# Shaping a minibinder against the laccase domain protein YfiH

The binder covers a largely helical surface of the laccase domain protein YfiH from an unclassified Acidobacteriota bacterium. Valines and alanines make up much of this patch, with a tryptophan and several charged side chains around them. The binder, 72 residues long, meets it with four β-strands and their adjoining loops. All structures and outcomes below are model predictions, untested by experiment.

Target sequence: MARPALSPVRDLDPAGLRVLAPERWCDRAAGVRVCFSGAEGGGELPATIAAVEPAGTGVSWLRQVHGRTVVAIRTERGECGEGDALVSSAQGLALAVVTADCVPVLIGGDGWIAAVHAGWRGVVAGVVTEALARLPGSPAARTAWIGPAIGPCCYEVGEEVAAALAVATSAAVIRRGAGAVRPHADLGRAVAHQLAAGGVGEIRRLGLCTRCGGAGLHSYRRDGRRAGRNVSWIVRD

Starting binder: MRIYEFRLRHRGKDYIVYLIRLDDEAFVGFKTEDGSLIRSFFRSEFSRLSDYFSKRQARYIRRRFRKFVRRR

Structure prediction before any mutation:
Amino acid sequence: MARPALSPVRDLDPAGLRVLAPERWCDRAAGVRVCFSGAEGGGELPATIAAVEPAGTGVSWLRQVHGRTVVAIRTERGECGEGDALVSSAQGLALAVVTADCVPVLIGGDGWIAAVHAGWRGVVAGVVTEALARLPGSPAARTAWIGPAIGPCCYEVGEEVAAALAVATSAAVIRRGAGAVRPHADLGRAVAHQLAAGGVGEIRRLGLCTRCGGAGLHSYRRDGRRAGRNVSWIVRD
Amino acid sequence: MRIYEFRLRHRGKDYIVYLIRLDDEAFVGFKTEDGSLIRSFFRSEFSRLSDYFSKRQARYIRRRFRKFVRRR
């Protein structure tokens, strides 16, 4: 019998997670390490990760296309094809995603890891739910981390996008003002809703807005084509 | 982007089924009204609809999907 209550989201305190740089936050649970990194890394995946992880740790990432494709990684390193989520059980291998406003989602537990890039298109198409489905075993054994993303304070969307997010998740992720004010979307909450509906045992959120939370986080909405990329990764302990 | 939704009841649960065309792709999603279950499938995965709906309902969803993708 499915319980109607969704897993609560634990909001993380950024000050307690800061590691070695002003815009780098790391956490540990469920046999994995996770990190979210902003401008201090410059958006270069191998160098950013090498500053934190032991020598010899491999890195896998994808050419992200805002879709729902999940790529399973056994030993592959570097750019491992086209897609928006990676899953693996390998040790010594970091799975990485890059963002500038979209939601980085890191999922670990029971010997498995996943890294997900979730923009509004990916959320609507089900990239989070597909990543969960590709992880063997019970979702109750998973911990998921939702990293910095554009917040509802800043994320103005068109009516069609708001409708799509609401139908695919919940109307509660859309914030509406009076009169002619366009809707704002809470992508992080939309992701949390899908993780909870997927039965994830624990959900943690680093609720920093990439646009207005400081110059140290990259934002496409703020900087356009000049924006760098925030780097987020997960690796087994 | 186009969205079409309808309701189905199966084994005492109410589902919202939604059809979405997103650029060049279309898919079926569904959720329980209380939000405790959410899934979505590409056409190539439609055999999995029978895990959640009766054969008759799955056939209905496939018919609605075909009409949805043919209309502009």
């Amino acid at each position: 019998m499915a319980r109607p209550a969704l897993s609560p989201v634990r909001d993380l305190d950024p000050a307690g997670l800061r590691v070695l740089a002003p815009e780098r936050w790391c956490d540990r649970a469920a046999g994995v390490r996770v990190c979210f990194s902003g401008a201090e890394g410059g958006g270069e995946l191998p160098a950013t990760i090498a500053a934190v992880e032991p020598a010899g740790t491999g890195v896998s990432w994808l050419r992200q296309v805002h879709g729902r494709t999940v790529v399973a990684i056994r030993t592959e390193r570097g750019e491992c094809g086209e897609g928006d989520a990676l899953v693996s059980s390998a040790q010594g291998l970091a799975l990485a995603v890059v963002t500038a406003d979209c939601v980085p989602v890191l999922i670990g537990g029971d010997g498995w890891i996943a890294a997900v890039h979730a923009g509004w298109r990916g959320v609507v198409a089900g990239v989070v739910t597909e990543a969960l489905a590709r992880l063997p075993g019970s979702p109750a054994a998973r911990t998921a981390w939702i990293g910095p993303a554009i917040g509802p304070c800043c994320y103005e969307v068109g009516e069609e996008v708001a409708a799509a997010l609401a139908v695919a998740t919940s109307a509660a992720v859309i914030r509406r003002g009076a009169g002619a004010v366009r809707p704002h979307a809470d992508l992080g909450r939309a992701v949390a809703h899908q993780l909870a509906a997927g039965g994830v045992g624990e959900i943690r959120r680093l609720g920093l807005c990439t646009r207005c939370g400081g110059a140290g986080l990259h934002s496409y909405r703020r900087d356009g084509r000049r924006a760098g990329r925030n780097v987020s990764w997960i690796v087994r302990d | 982007m186009r969205i079409y939704e309808f309701r189905l009841r199966h084994r005492g649960k109410d589902y919202i089924v939604y059809l979405i065309r997103l650029d060049d792709e279309a898919f079926v999603g569904f959720k329980t009204e209380d939000g405790s279950l959410i899934r979505s499938f590409f056409r190539s995965e439609f055999s999995r609809l029978s895990d959640y709906f009766s054969k008759r309902q799955a056939r209905y969803i496939r018919r609605r999907f075909r009409k949805f993708v043919r209309r502009r």

At the start, the binder's M1, I3, Y18, I20, L22 and F27 lie against a mostly nonpolar stretch of the target that includes W120, V124, A125, A164 and V167. The binder's D23 and E45 form salt bridges with the target's R121 and R68, respectively. Every mutation is in the binder, and each variant is built from, and compared with, the best design so far.

## I38->M and F42->Y

Combining I38->M with F42->Y is expected to enhance affinity. On the fourth strand, I38 touches only the target's A197, whereas the longer, unbranched methionine also reaches T169, H193 and Q194. The loop residue Y42 rests against the target's R68 as phenylalanine does, and the binder's R48 gains a salt bridge to the target's E130. The methionine's reach is a plausible cause, though the pair cannot be separated. Both mutations are kept.

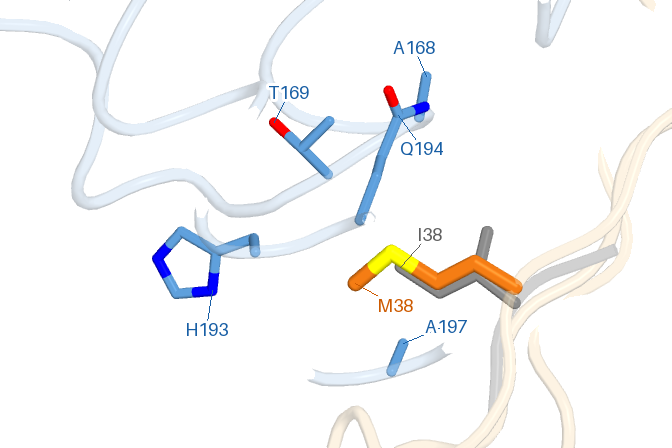
I38->M beside the target's T169, H193, Q194 and A197, with the old side chain gray, the new one orange and target residues blue. The close-ups each come from a single predicted structure, whose polar contacts are dashed; some don't hold up in repeat predictions, and the text doesn't count them.

## I3->T and D23->H

The variant carrying I3->T and D23->H scores far below the best design so far. It cannot be placed reliably on the target, so only the old contacts offer clues. I3, on the first strand, covers the target's A163 and A164, and threonine is smaller and more polar. Histidine lacks the negative charge that pairs the loop residue D23 with the target's R121. Either could matter, and both are discarded.

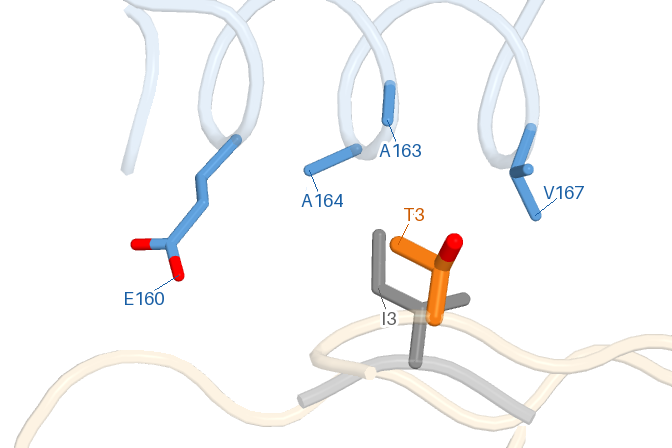
I3->T near the target's E160, A163, A164 and V167.

## I16->L and K31->R

Together, I16->L and K31->R give a predicted gain. I16, on the second strand, has no lasting contact with the target, but leucine, which branches farther from the backbone, reaches V167. On the third strand, K31 hydrogen-bonds to the target backbone at A166, V167 and T169. Arginine keeps the bonds to A166 and V167 and lies against V167 and T169. Fuller coverage of this nonpolar valine may explain the gain, and both mutations carry forward.

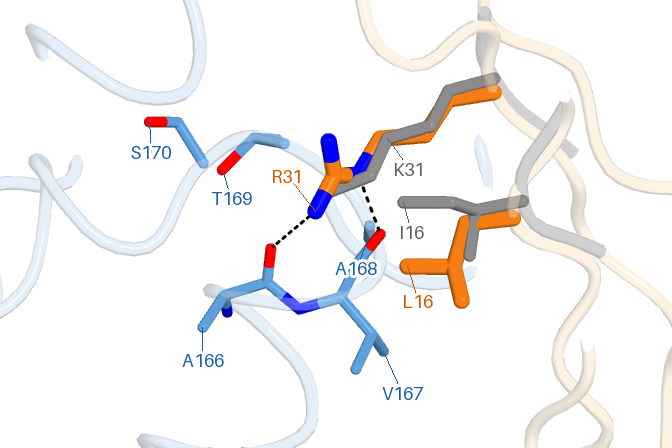
K31->R and I16->L around the target's A166, V167, A168 and T169.

## F27->Q and L37->A

With F27->Q and L37->A, the design is superior by the score. The third-strand phenylalanine lies over the target's V124 and A125, while glutamine instead hydrogen-bonds to the backbone of V124. Position 37 only grazes the target's A197 with either side chain.

Other binder residues adjust: I3 gains the target's V167, L22 gains V124 and R39 forms a salt bridge with E130, although M1 loses V161. Removing two bulky side chains may let the sheet settle differently. This becomes the best design so far.

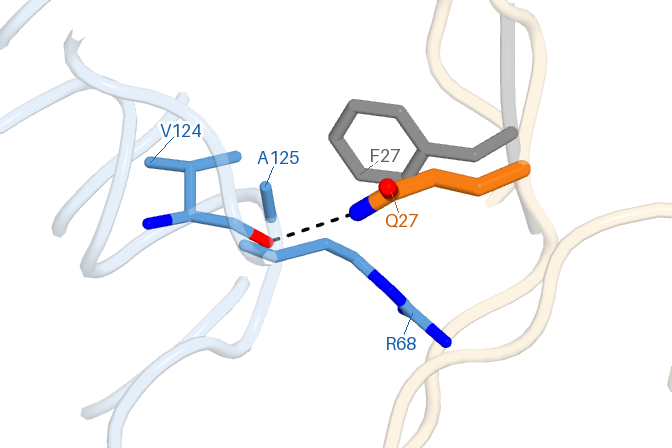
F27->Q beside the target's R68, V124 and A125.

## I3->M and L16->G

Introducing I3->M and L16->G is predicted to weaken binding greatly. Methionine retains the isoleucine's contacts with the target's A163, A164 and V167, but glycine has no side chain to replace the leucine on V167. Glycine also tends to destabilize β-strands, which makes it the likelier cause, though it is not tested alone. Neither mutation is kept.

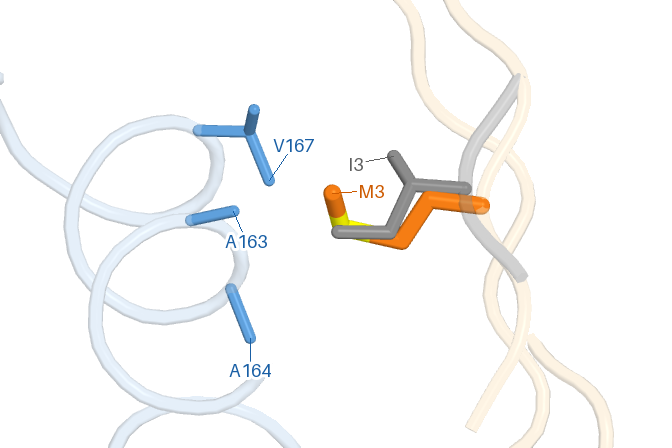
I3->M facing the target's A163, A164 and V167.

## Y42->T and E45->D

The loop mutations Y42->T and E45->D leave the score essentially unchanged. Threonine still touches the target's R68, and aspartate preserves the salt bridge to it. The shorter acid also avoids the close approach of E45 to the target's like-charged E130, without a net benefit. This loop appears to tolerate smaller side chains, but Y42 and E45 stay.

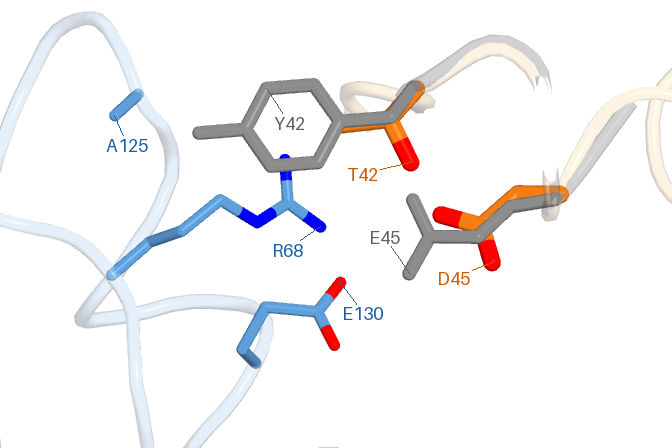
E45->D and Y42->T near the target's R68, A125 and E130.

## Q27->L and E45->H

Pairing Q27->L with E45->H produces a large predicted loss. No dependable binding geometry emerges. Leucine cannot make the glutamine's hydrogen bond to the target's V124 backbone, and histidine gives up the negative charge facing R68. Since nonpolar phenylalanine is accommodated at position 27 in earlier designs, the lost salt bridge is the stronger suspect. The pair is dropped.

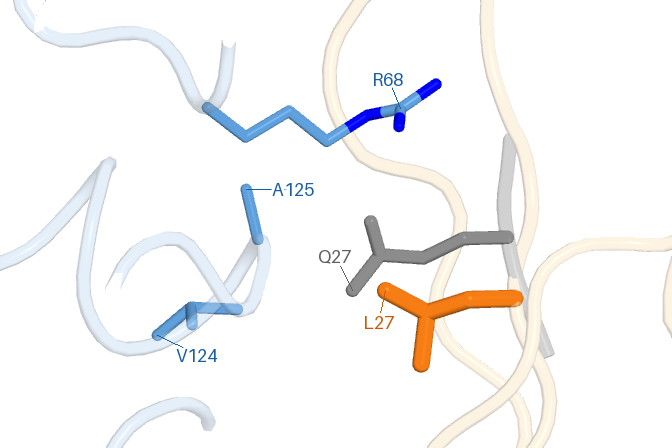
Q27->L next to the target's R68, V124 and A125.

## L22->M and S36->R

The variant with L22->M and S36->R is inferior by the score. On the second strand, methionine meets the target's W120, V124 and A125, as leucine does. The loop residue S36 only brushes the target's L6 and A197, whereas arginine lies against R3 and L6 and hydrogen-bonds to the backbone of P4.

Both the new arginine and the binder's K13 now sit near the target's positive R3. Repulsion may outweigh the added contacts, even with a new salt bridge from the binder's D34 to R3. L22 and S36 remain.

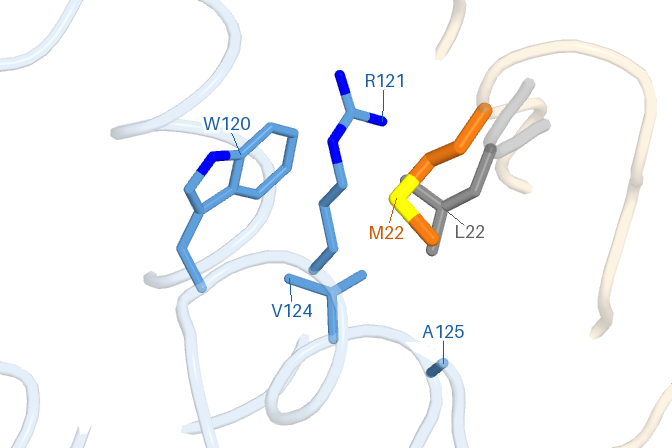
L22->M among the target's W120, R121, V124 and A125.

## I20->V and F41->G

Making I20->V and F41->G is expected to reduce affinity sharply. The variant's position on the target is uncertain. Valine shortens a second-strand side chain that touches the target's A164. F41 has only marginal contact with the target's R68, but replacing its ring with glycine could undermine the fourth strand and the binder's fold. Both are set aside.

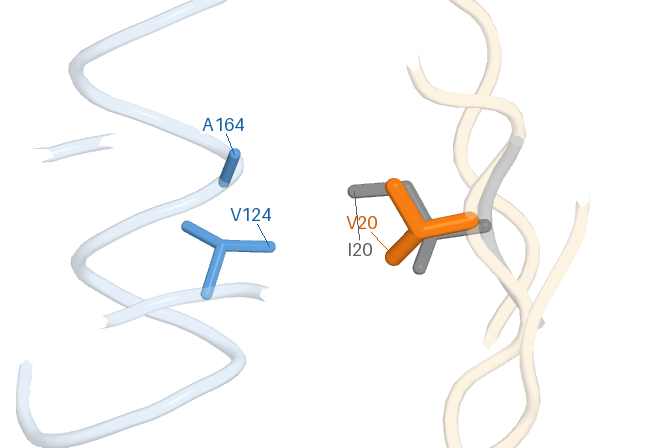
I20->V near the target's V124 and A164.

## Y18->I and E45->D

With Y18->I and E45->D, the design scores far below the best design so far. Again, no trustworthy complex is predicted. The second-strand tyrosine lies against the target's V167 and A168, and a short, branched isoleucine may not replace its flat ring. E45->D is tolerated alongside Y42->T, so suspicion falls mainly on position 18. Neither is adopted.

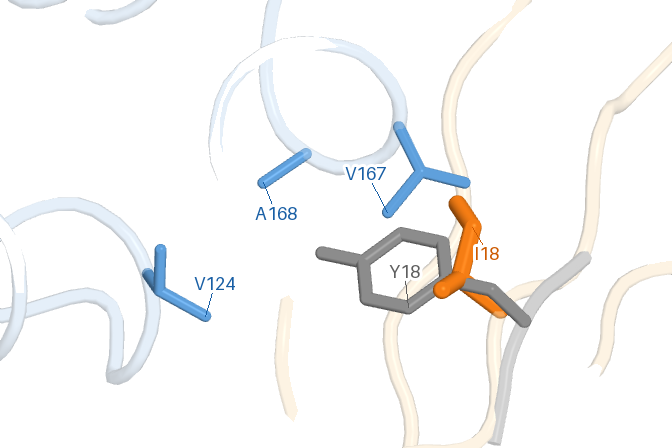
Y18->I, laid onto the earlier design's pose, with the target's V124, V167 and A168.

## A26->P and T32->A

The combination of A26->P and T32->A is predicted to strengthen binding. Neither third-strand position holds a contact with the target, before or after. The binder's Q27 and S40 even lose their hydrogen bonds to the target backbone at V124 and A125, respectively. The contacts do not explain the gain, which might reflect a change in the strand's shape. Both mutations enter the best design so far.

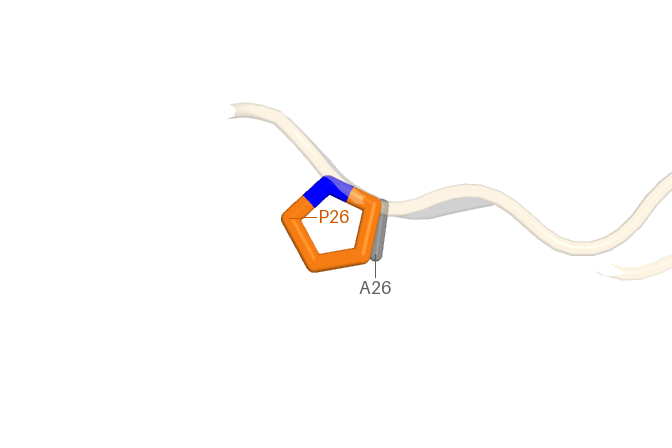
A26->P, with no target residue close enough to be drawn.

## I20->L and S40->T

Adding I20->L and S40->T is neutral by the score. Leucine trades the target's A164 for V124, one nonpolar partner for another. On the fourth strand, threonine keeps the serine's backbone hydrogen bond to the target's R68 and adds contact with A125. The binder's Q27 also regains its bond to the V124 backbone. These additions bring no evident benefit, so I20 and S40 stay.

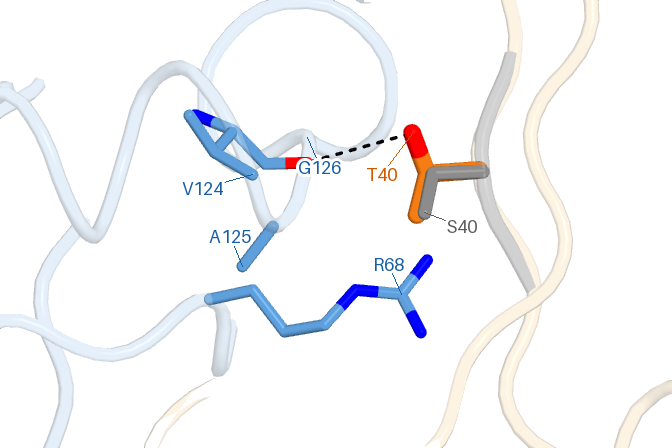
S40->T beside the target's R68, V124, A125 and G126.

## Y18->W and S40->T

A large predicted loss follows from Y18->W with S40->T. Tryptophan still touches the target's V167 and A168, and threonine adds hydrogen bonds to R68 and the A125 backbone. However, the binder's M38 leaves the target's T169, H193 and Q194 for T129. As S40->T is tolerated in the previous variant, the larger ring may be displacing the sheet. The variant is rejected.

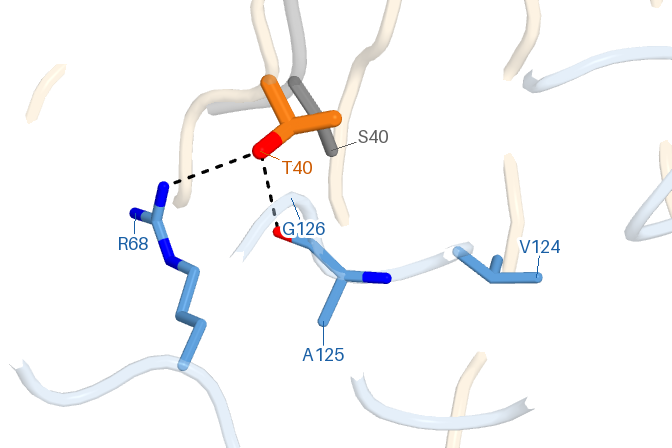
S40->T with the target's R68, V124, A125 and G126.

## Y18->W and K67->E

The Y18->W and K67->E variant is markedly inferior by the score. Position 67, in the second helix, stays clear of the target. Tryptophan keeps the tyrosine's partners, but the binder's R31 loses the target's T169 and its bond to the A166 backbone, and L22 loses R121. New contacts from M38 to the target's T129 and from S40 to the A125 backbone apparently do not compensate. Neither mutation is retained.

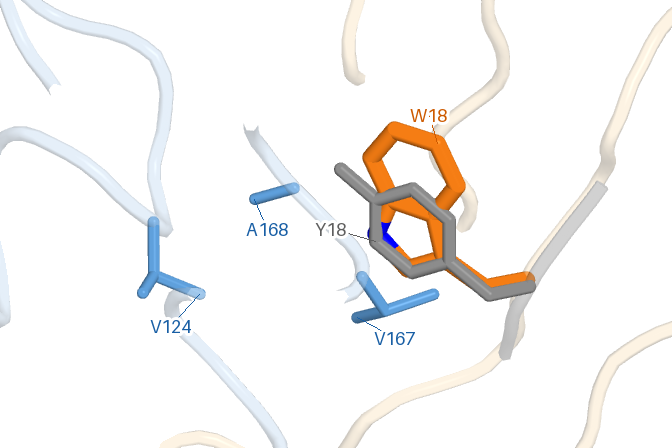
Y18->W against the target's V124, V167 and A168.

## Y18->W and R72->N

Coupling Y18->W to R72->N is expected to reduce affinity substantially. The terminal residue does not engage the target in either form. Tryptophan again covers the target's V167 and A168, while the binder's I3 loses V167, R31 loses its bond to A166, and M38 exchanges T169 for T129. The ring seems to fit at its neighbors' expense, and the pair is discarded.

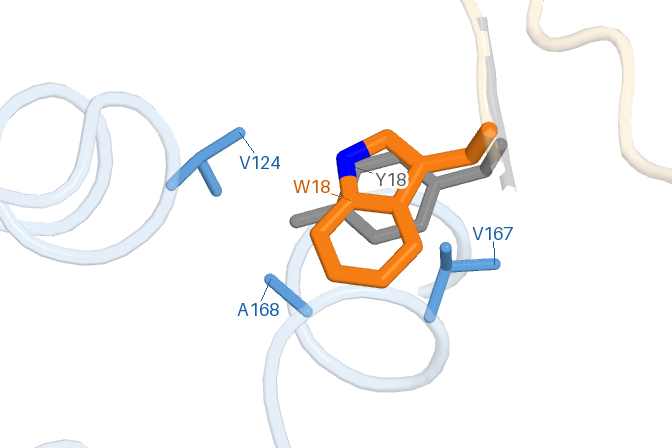
Y18->W facing the target's V124, V167 and A168.

## Y18->W and S50->R

With Y18->W and S50->R, binding is predicted to weaken considerably. Position 50, in the first helix, contributes no contact as serine or arginine. Tryptophan stays on the target's V167 and A168, but the binder's I3, I20 and L22 lose V167, A164 and R121, respectively. This suggests looser packing across the first two strands. The best design so far is unchanged.

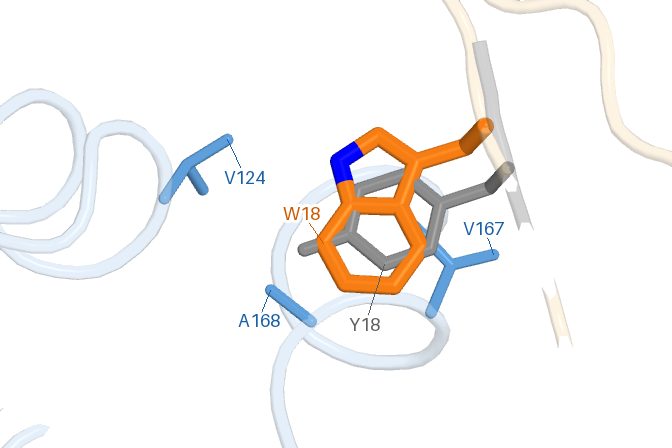
Y18->W near the target's V124, V167 and A168.

## Y18->W and R43->A

The design bearing Y18->W and R43->A scores far below the best design so far. Loop position 43 makes no persistent contact either way. Tryptophan holds the target's V167 and A168, yet the binder's I3 and L16 both lose V167, and R31 loses its bond to A166. Large losses with such different companion mutations point to the tryptophan itself, probably through excess bulk. Both mutations are dropped.

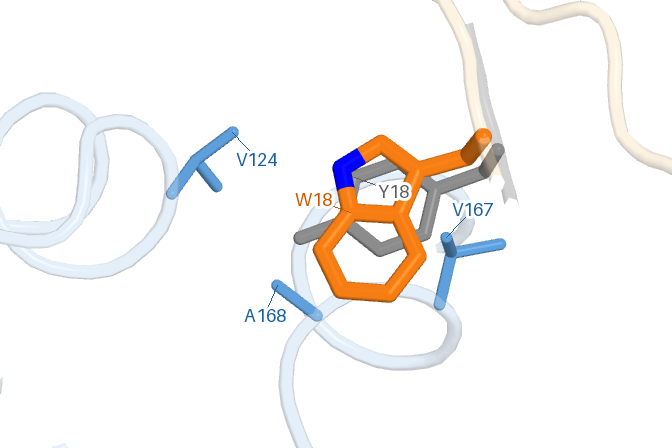
Y18->W beside the target's V124, V167 and A168.

## E5->R and Y18->F

Combining E5->R with Y18->F gives a predicted loss. On the first strand, arginine lies against the target's V167, which glutamate only skims. Phenylalanine preserves the contacts with V167 and A168, and the binder's S40 gains a hydrogen bond to the target's V124 backbone. The contacts leave the loss unexplained: the missing hydroxyl or the charge reversal could be responsible. E5 and Y18 remain.

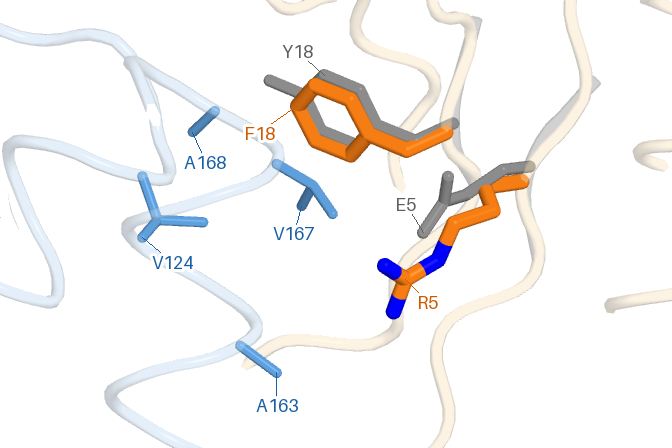
Y18->F and E5->R around the target's V124, A163, V167 and A168.

## The final design and its interface

The best design overall carries I16->L, A26->P, F27->Q, K31->R, T32->A, L37->A, I38->M and F42->Y. It scores far above the starting binder, and its interface is predicted with confidence.

Final binder: MRIYEFRLRHRGKDYLVYLIRLDDEPQVGFRAEDGSAMRSFYRSEFSRLSDYFSKRQARYIRRRFRKFVRRR

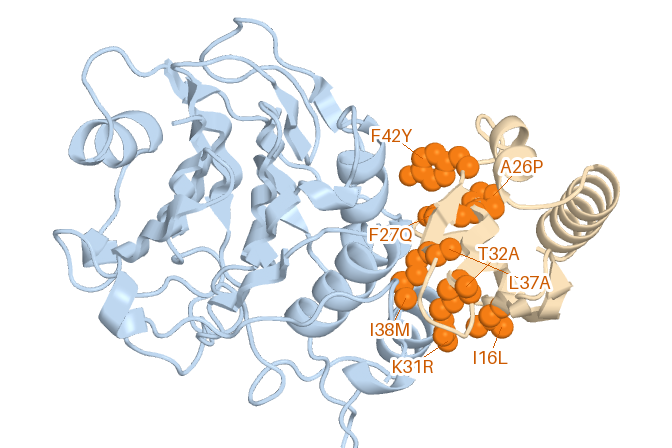
The whole final complex, with the target pale blue, the binder pale orange and side chains that differ from the start as orange spheres.

The predictions favor moderately sized nonpolar side chains over the target's valines and alanines. The binder's I3, L16 and Y18 surround the target's V167, while M1, I20 and L22 extend the coverage across A164, W120 and V124. Position 18 appears especially selective: variants with tyrosine lead, the one with phenylalanine trails, and those with isoleucine or tryptophan fall far behind. The favored design also has a long, flexible methionine at 38 reaching the target's T169, H193, Q194 and A197, an arginine at 31 bonding to the backbone at A166 and V167, and a glutamine at 27 against A125.

Around this center, the predictions favor complementary charges: acids at binder positions 23 and 45 for the target's R121 and R68, and arginines at 39 and 48 for E130. They disfavor variants that remove those acids, put glycine in the strands, enlarge position 18 or bring positive charge near the target's R3. Because the mutations come in pairs, these preferences are inferences, with the case against tryptophan at 18 the best supported.